# Fitting an antibody to a fungal NTF2-related export protein

The surface this antibody Fv covered was a patch of loops, with neighboring strands and helices, on an NTF2-related export protein from Mycosphaerellaceae. All structures and outcomes here were computational predictions, not experimental measurements.

Target sequence: MEDVHDIGRAFVVRVYQLWDDEARRSDLKPLYKIDSTLSFGSTIMGYTGAGADILENVLNICPPATRHEIVSIDSQGSRDDMIVLAVGKVFIDKSKDPLYFSEVFHLKTEIPGDSASRYILKDIIRMTKAA

Starting design: VH: DVQLQESGPSLVKPSQTLSLTCSVTGDSITRQNYSWIRKFPGNRLEYMGYVSFDGSSSYNPSLKSRISITRDTSKNQYYLDLNSVTTEDTATYYCANGFFQYWGQGTLVTVSA VL: DIVLTQSPATLSVTPGNSVSLSCRASQSVSWLQHWYQQKSHESPRLLIKATSKRASGIPSRFSGSGSGTDFTLSINSVETEDFGMYFCQQIDVDYVTFGGGTKLEIK

Folding the sequences together gives this model.
Amino acid sequence: MEDVHDIGRAFVVRVYQLWDDEARRSDLKPLYKIDSTLSFGSTIMGYTGAGADILENVLNICPPATRHEIVSIDSQGSRDDMIVLAVGKVFIDKSKDPLYFSEVFHLKTEIPGDSASRYILKDIIRMTKAA
Amino acid sequence: DVQLQESGPSLVKPSQTLSLTCSVTGDSITRQNYSWIRKFPGNRLEYMGYVSFDGSSSYNPSLKSRISITRDTSKNQYYLDLNSVTTEDTATYYCANGFFQYWGQGTLVTVSA
Amino acid sequence: DIVLTQSPATLSVTPGNSVSLSCRASQSVSWLQHWYQQKSHESPRLLIKATSKRASGIPSRFSGSGSGTDFTLSINSVETEDFGMYFCQQIDVDYVTFGGGTKLEIK
């Protein structure tokens, strides 16, 4: 029986590897389904959306280069229905000054027991200049 | 696609309150932040503030004592109130979404006695 | 707080030639730097978002670059439809400012 902490960590690491490779960011799109929601925000720019086209809207304003440094990943639930919290720093372009991020994923499998069918049901992203 | 349309008076007298409405179609105003921007004679643009997707508001510090931005989610509209106007508030007023991709057509408001 | 200075104020160009418009910030700004075109009696039109990404439907002759305090909008082979006002914008965590604009006009 897989440990949900191992599943959550592997998922988050993969997601940020795709984000941090600008050429591969579009590979994130299949993780968002018709019933998915995204909440993305900073102080001035906030967005919450629904449906399969969520990532296209976020990609419209995303930075050209990112590097995520994960501080912690916490998971609860089961392999088919789990909440994952990722906290850390993200560096934009060549900046030495990070933004601090928190991201919550609600992950589900479309097919129970099939890890390849895991998708993001809910995604909440917040970034600030101060921890 | 999101569409925005400003409406309100074209003429306001000094010391009165300028009140404008932005009607939004193609998206719920609870899904993103929505802003007010104005353009003065001479082509200077000024960001005025926004209402957040959760209903809170934030304002340009230069306007903070005079401005209020509110919304009505049942009508999918948000509003600008600018108090104690002077002739220096004569401008074209725009509403826009939080990413500034969609703008209204703009409405000219003249402040004149 | 953050002042964006656009230069030149007016740029006269013969169609077919290439131009660059400058936007300089009084202090370092993020990647959320945008460029707009505005023709007479129209609302601003988003050209370049996030420093270098063309907005949907924008011709490839428009490009953006820069970082920190210095940003550039480049127009390769200017066409007659490109004449008008160009504004830069920055979005910081707590503040949005616009540049004073550059007028692109026929020489």

H: and L: mark the antibody's heavy and light chains, each numbered sequentially, and unprefixed residues belong to the target.

At the start, H:Arg31, H:Asn33 and H:Tyr50 hydrogen-bonded to the target backbone between Thr43 and Thr48. H:Phe99 lay against Met45, Tyr47 and Ile61, L:Trp31 met Pro63, Ile92 and Leu99, and L:Asp92 formed a salt bridge with Lys129. Each candidate was built from, and compared with, the best so far, called the working design.

## Candidate 1: H:Gln32Thr

The calculation was essentially indifferent to H:Gln32Thr, so the starting design stayed. In CDR-H1, glutamine had only grazed Gly46 and Tyr47. Threonine hydrogen-bonded to the Thr48 backbone, but a new bond need not bring a net gain, since polar groups give up water to form it.

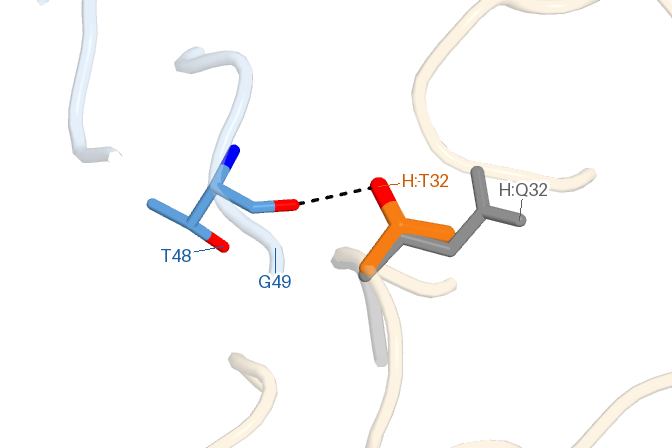
H:Gln32Thr near Thr48 and Gly49, with the old binder laid onto the new pose, the old side chain gray, the new one orange and target residues blue. Throughout, dashed lines are the polar contacts of just the one model drawn; the description keeps to bonds found in a majority of the models.

## Candidate 2: H:Phe53Tyr and L:Ala50Leu

H:Phe53Tyr with L:Ala50Leu was favored by the calculation and became the working design. In CDR-H2, phenylalanine had rested on Gly46, whereas tyrosine also covered Tyr47 and Thr48. In CDR-L2, leucine settled against Ile61 and Cys62, which alanine had scarcely reached. H:Phe100 also gained contact with Ile44, although L:Lys49 and L:Lys53 lost some contacts. Broader packing probably helped, but neither mutation could be credited alone.

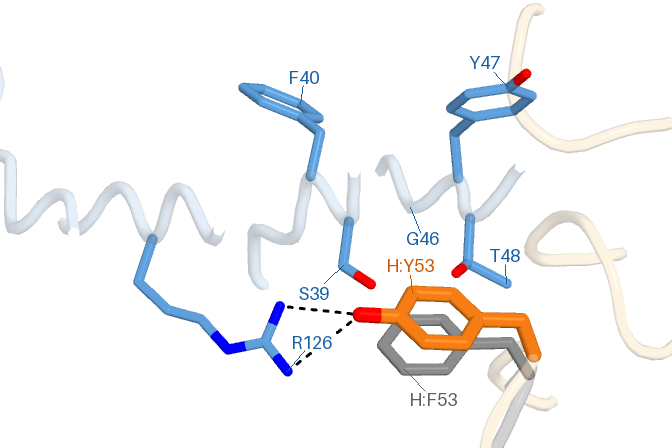
H:Phe53Tyr with Gly46, Tyr47, Thr48 and nearby target residues.

## Candidate 3: H:Gln32Asn and H:Phe99Leu

The calculation strongly disfavored H:Gln32Asn with H:Phe99Leu. Asparagine made no lasting contact. Leucine, in CDR-H3, kept Met45 and Ile61 but lost the ring's contacts with Tyr47 and Asn57. The backbone bond from H:Asn33 to Gly46 also disappeared. Leucine may have been too small to span this patch, though the pairing left the cause uncertain.

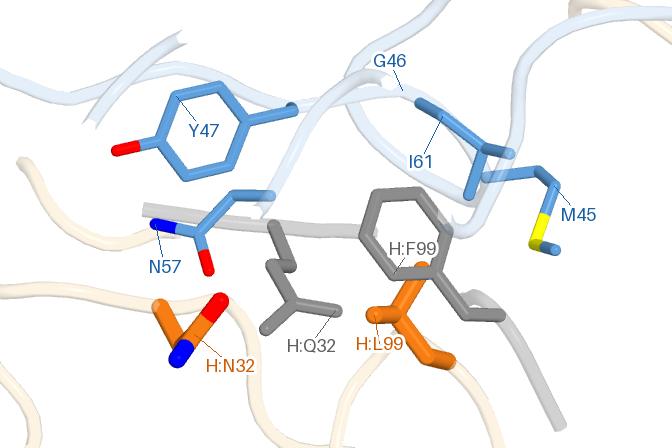
H:Phe99Leu and H:Gln32Asn with Met45, Gly46, Tyr47, Asn57 and Ile61.

## Candidate 4: L:Val96Phe

L:Val96Phe was heavily disfavored. Valine in CDR-L3 had sat against Ile44, but phenylalanine found no stable contact and the pose moved. H:Asn33 lost its bond to the Ile44 backbone and its packing with Gly46, while H:Tyr47 parted from Ile44. The ring was probably too bulky here, a reminder that hydrophobic groups must also match in shape.

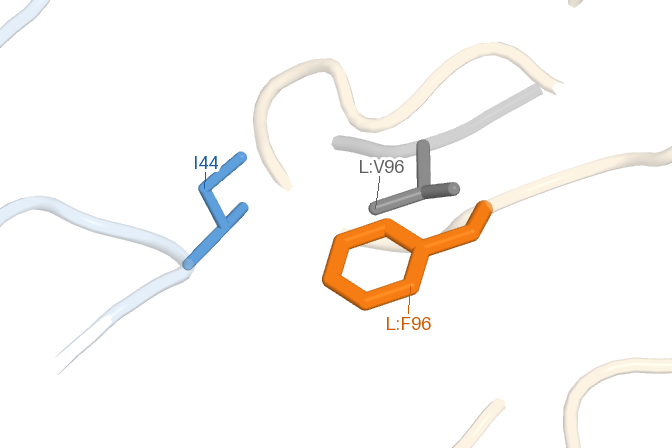
L:Val96Phe and the target's Ile44.

## Candidate 5: H:Gly98Asn, L:Leu50Gly and L:Val96Gln

Combining H:Gly98Asn, L:Leu50Gly and L:Val96Gln gave a strongly disfavored design. Asparagine, like the glycine before it, only skimmed the target around Met45. Glycine at L:50 gave up Ile61 and Cys62, and polar glutamine lost valine's hold on Ile44. The binder shifted, and H:Asn33 came away from Gly46. Lost nonpolar packing was a plausible cause.

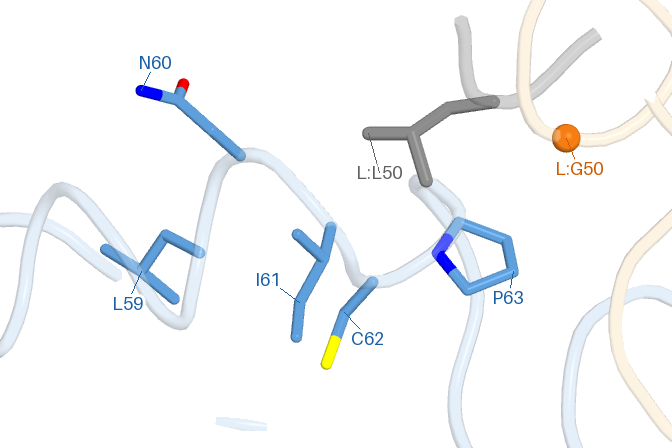
L:Leu50Gly beside the target stretch from Leu59 to Pro63.

## Candidate 6: H:Asn33Tyr and H:Gly98Ser

H:Asn33Tyr plus H:Gly98Ser was disfavored by a wide margin. H:Asn33 had hydrogen-bonded to the backbone at Ile44 and Gly46. Tyrosine touched both residues but made neither bond, and serine remained marginal. H:Tyr53 and H:Phe100 lost packing too. Exposed backbone needs well-placed polar partners, which the long tyrosine apparently could not supply.

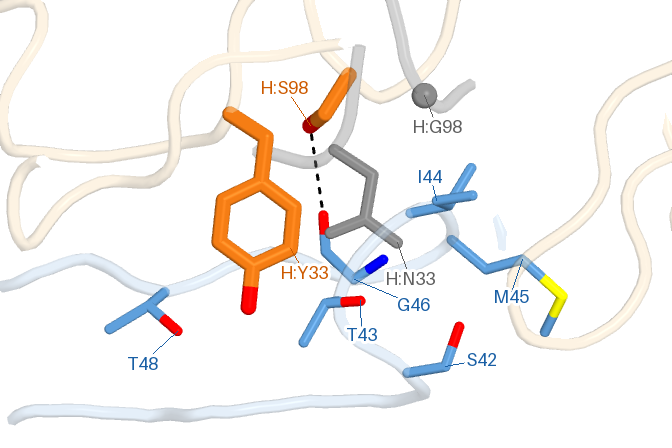
H:Asn33Tyr and H:Gly98Ser near Thr43, Ile44, Met45 and Gly46.

## Candidate 7: H:Gln32Tyr, H:Phe99Trp and L:Val93Tyr

H:Gln32Tyr, H:Phe99Trp and L:Val93Tyr together made little difference to the calculation, and the working design stood. H:Tyr32 leaned against Tyr47, while tryptophan preserved phenylalanine's contacts and added a bond to the Met45 backbone. L:Tyr93 kept Thr128 and the backbone bond with Ile44, but exchanged Thr43, Leu99 and Lys129 for Ser42 and Met127. Gains and losses may have canceled.

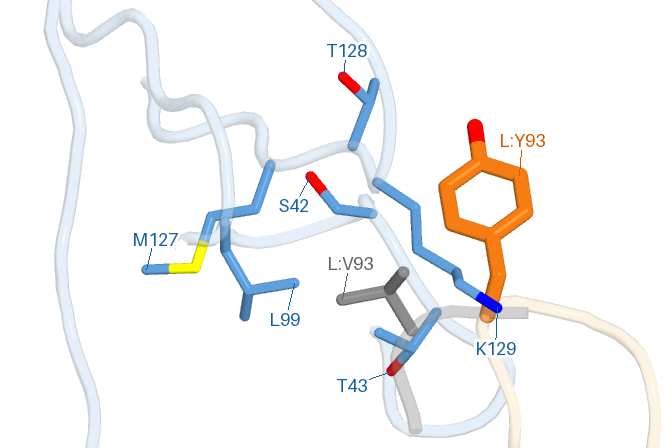
L:Val93Tyr with Ser42, Thr43, Leu99, Met127, Thr128 and Lys129.

## Candidate 8: H:Arg31Gln and L:Val96Leu

The pair H:Arg31Gln and L:Val96Leu was strongly disfavored. H:Arg31 had bonded to Tyr47 and, backbone to backbone, to Thr48, whereas glutamine merely brushed Gly49 and Ala50. Leucine lost contact with Ile44, as did H:Tyr47. Either change could have been responsible, but even this modest enlargement of valine failed to preserve its contact.

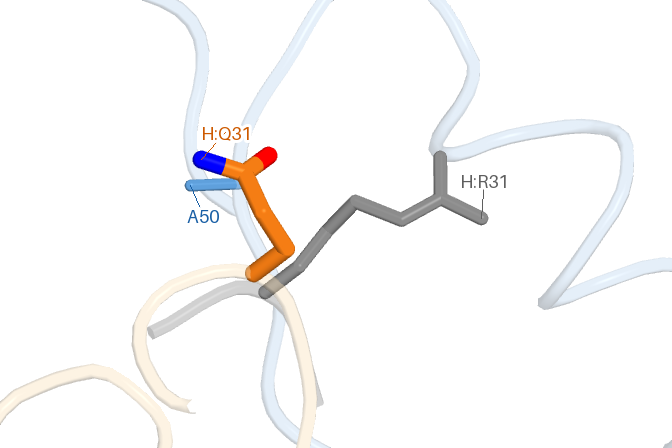
H:Arg31Gln near Ala50, with the old binder superimposed on the new pose.

## Candidate 9: H:Tyr53Trp, L:Leu32Thr and L:Ile91Tyr

The calculation came down heavily against H:Tyr53Trp with L:Leu32Thr and L:Ile91Tyr. Tryptophan touched and hydrogen-bonded to Thr48 but left Gly46 and Tyr47. In CDR-L1, leucine had contacted Met45, Ile61 and Pro63, while threonine just grazed Ile61. L:Tyr91 retained Met45, and L:Tyr95 gained contact with Ile44 as H:Phe100 lost it. Thinner hydrophobic coverage probably outweighed the additions.

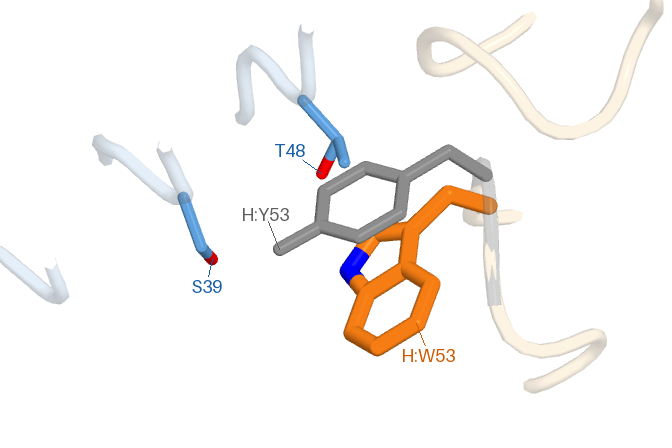
H:Tyr53Trp near Ser39 and Thr48, with the old binder superimposed on the new pose.

## Candidate 10: H:Tyr53Gln

On its own, H:Tyr53Gln was strongly disfavored. Glutamine still met Gly46 and Thr48 and added a hydrogen bond to the latter. However, contact with Tyr47 vanished, and H:Asn33 no longer rested against Gly46. Since tryptophan had also missed Tyr47, this site seemed to need a ring of the right size more than a bond to Thr48.

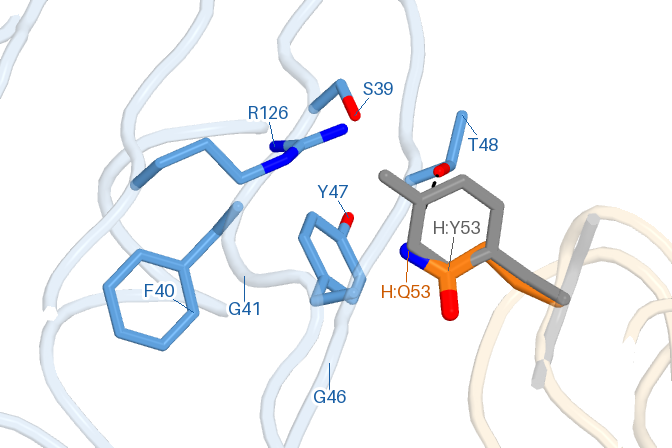
H:Tyr53Gln with Gly46, Tyr47, Thr48 and surrounding target residues.

## Candidate 11: H:Gln32Ser

H:Gln32Ser was plainly disfavored by the calculation. Serine, like glutamine, made only glancing contact with Gly46 and Tyr47. The distant bond between L:Lys49 and Asn60 was lost, but that had also happened in the neutral candidate 7, so the contacts did not explain the result.

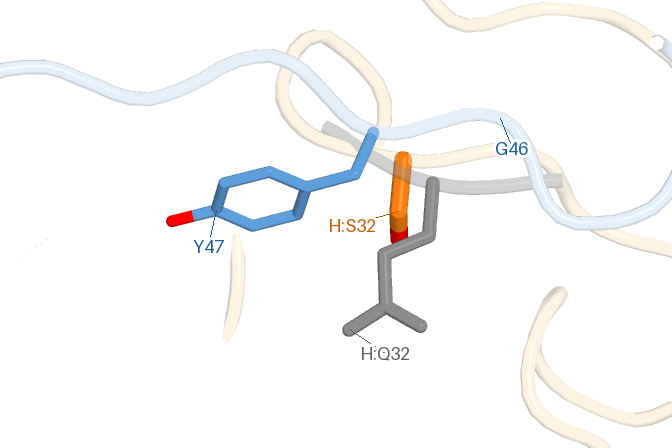
H:Gln32Ser near Gly46 and Tyr47.

## Candidate 12: H:Ser58Tyr, L:Leu50Asn and L:Asp94Tyr

A large computed penalty followed H:Ser58Tyr, L:Leu50Asn and L:Asp94Tyr. H:Tyr58 reached Ile44, where serine had only brushed Thr43. Asparagine traded leucine's packing with Ile61 and Cys62 for a bond to the Asn60 backbone, and L:Tyr94 loosened aspartate's contact with Thr43. These losses may have mattered, but their separate effects were unresolved.

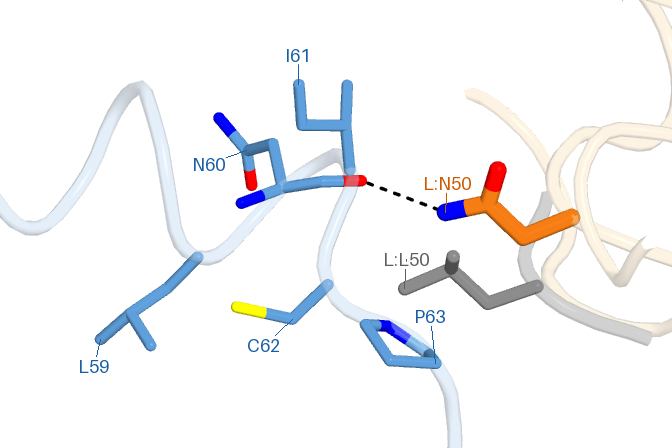
L:Leu50Asn with Leu59, Asn60, Ile61, Cys62 and Pro63.

## Candidate 13: L:Ser30Ile

The calculation favored L:Ser30Ile, which was carried forward. Serine in CDR-L1 had hydrogen-bonded to Lys129, whereas isoleucine nestled against Leu99. Elsewhere, H:Tyr53 reached Gly41, and L:Trp31 and L:Val93 packed against Thr43. Covering a nonpolar leucine was probably worth more than a bond to a flexible lysine that water could satisfy instead.

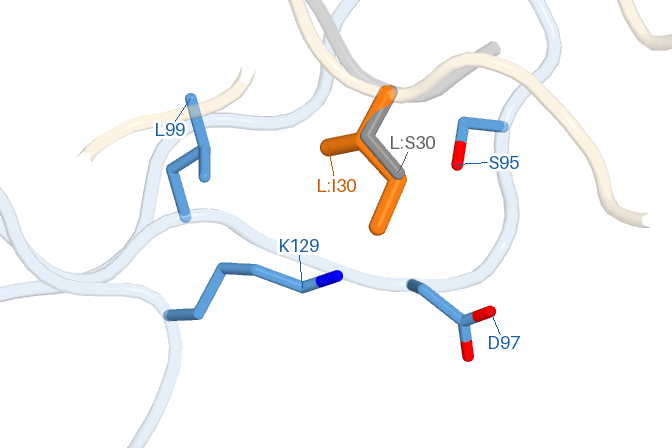
L:Ser30Ile with Ser95, Asp97, Leu99 and Lys129.

## Candidate 14: H:Arg31Asn, L:Trp31Tyr and L:Leu50Ala

H:Arg31Asn, L:Trp31Tyr and L:Leu50Ala were jointly favored and entered the working design. Asparagine preserved the backbone bond with Thr48. Tyrosine kept Ile92, Leu99 and Met127 but released Phe40, Thr43 and Pro63. The restored alanine left Ile61 and Cys62, only grazing Pro64 and Asp93.

Meanwhile, L:Leu32 moved from Pro63 to Pro64, L:Lys49 exchanged its Asn60 bond for contact with Cys62, and L:Ser67 met Lys94. Smaller side chains may have let the light chain settle differently. No single mutation could be credited, but leucine at L:50 was dispensable in this setting.

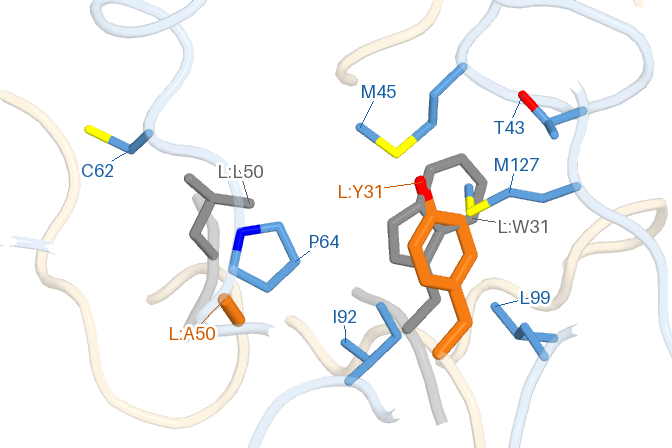
L:Trp31Tyr and L:Leu50Ala with Cys62, Pro64, Ile92, Leu99, Met127 and nearby target residues.

## Candidate 15: H:Asn33His and H:Ser58Gly

H:Asn33His with H:Ser58Gly was neither favored nor disfavored, and was not kept. Histidine maintained asparagine's bonds to the Thr43, Ile44 and Gly46 backbone and added packing with Ile44 and Met45, while L:Ile91 lost Ile44. Neither residue at H:58 contacted the target consistently. Unlike tyrosine, the compact, polar histidine appeared able to fill asparagine's role.

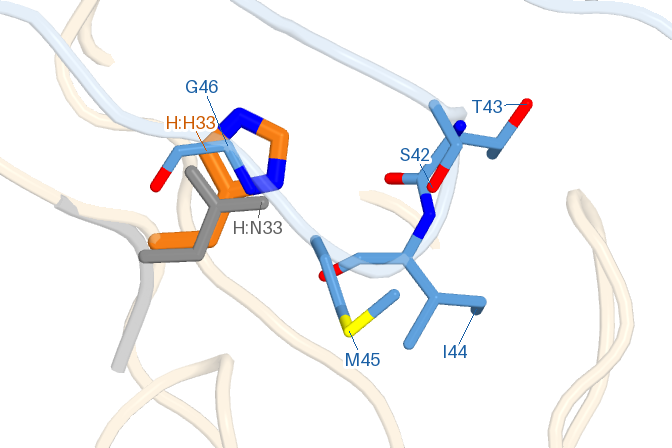
H:Asn33His along the target loop from Ser42 to Gly46.

## The final design

Candidate 14 was the best overall, strongly favored over the start and with a confidently predicted interface. It carried H:Arg31Asn, H:Phe53Tyr, L:Ser30Ile and L:Trp31Tyr.

Final sequence: VH: DVQLQESGPSLVKPSQTLSLTCSVTGDSITNQNYSWIRKFPGNRLEYMGYVSYDGSSSYNPSLKSRISITRDTSKNQYYLDLNSVTTEDTATYYCANGFFQYWGQGTLVTVSA VL: DIVLTQSPATLSVTPGNSVSLSCRASQSVIYLQHWYQQKSHESPRLLIKATSKRASGIPSRFSGSGSGTDFTLSINSVETEDFGMYFCQQIDVDYVTFGGGTKLEIK

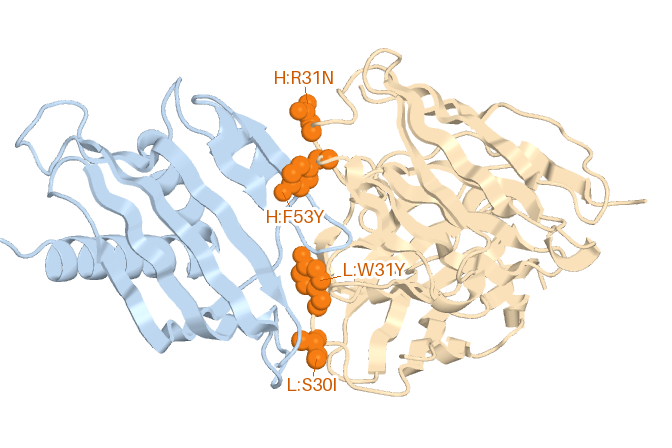
The whole final complex, with the target pale blue, the binder pale orange and side chains that differ from the start shown as orange spheres.

## What this target wants from a binder

The predictions favored gripping the Thr43 to Thr48 stretch through both backbone and side chains. A compact polar residue at H:33, asparagine or histidine, bonded to that backbone, as did the main chains of H:31 and L:93. Tyrosine at H:53 and an aromatic at H:99 flanked Tyr47. Small, branched valine at L:96 suited Ile44, alongside H:Tyr47, H:Tyr50 and H:Phe100, while L:Leu32 and L:Ile91 covered Met45.

Around Leu99, the calculation favored isoleucine at L:30, with an aromatic at L:31 also reaching Ile92 and Met127. Salt bridges from L:Asp92 to Lys129 and L:Lys53 to Glu22 completed the modeled interface, although neither was tested directly.

The clearest things to avoid were phenylalanine at L:96, glutamine at H:53 and serine at H:32. More generally, the predictions tended to disfavor crowding Ile44, losing the backbone bonds of H:33, or trading well-fitted nonpolar packing for an isolated hydrogen bond.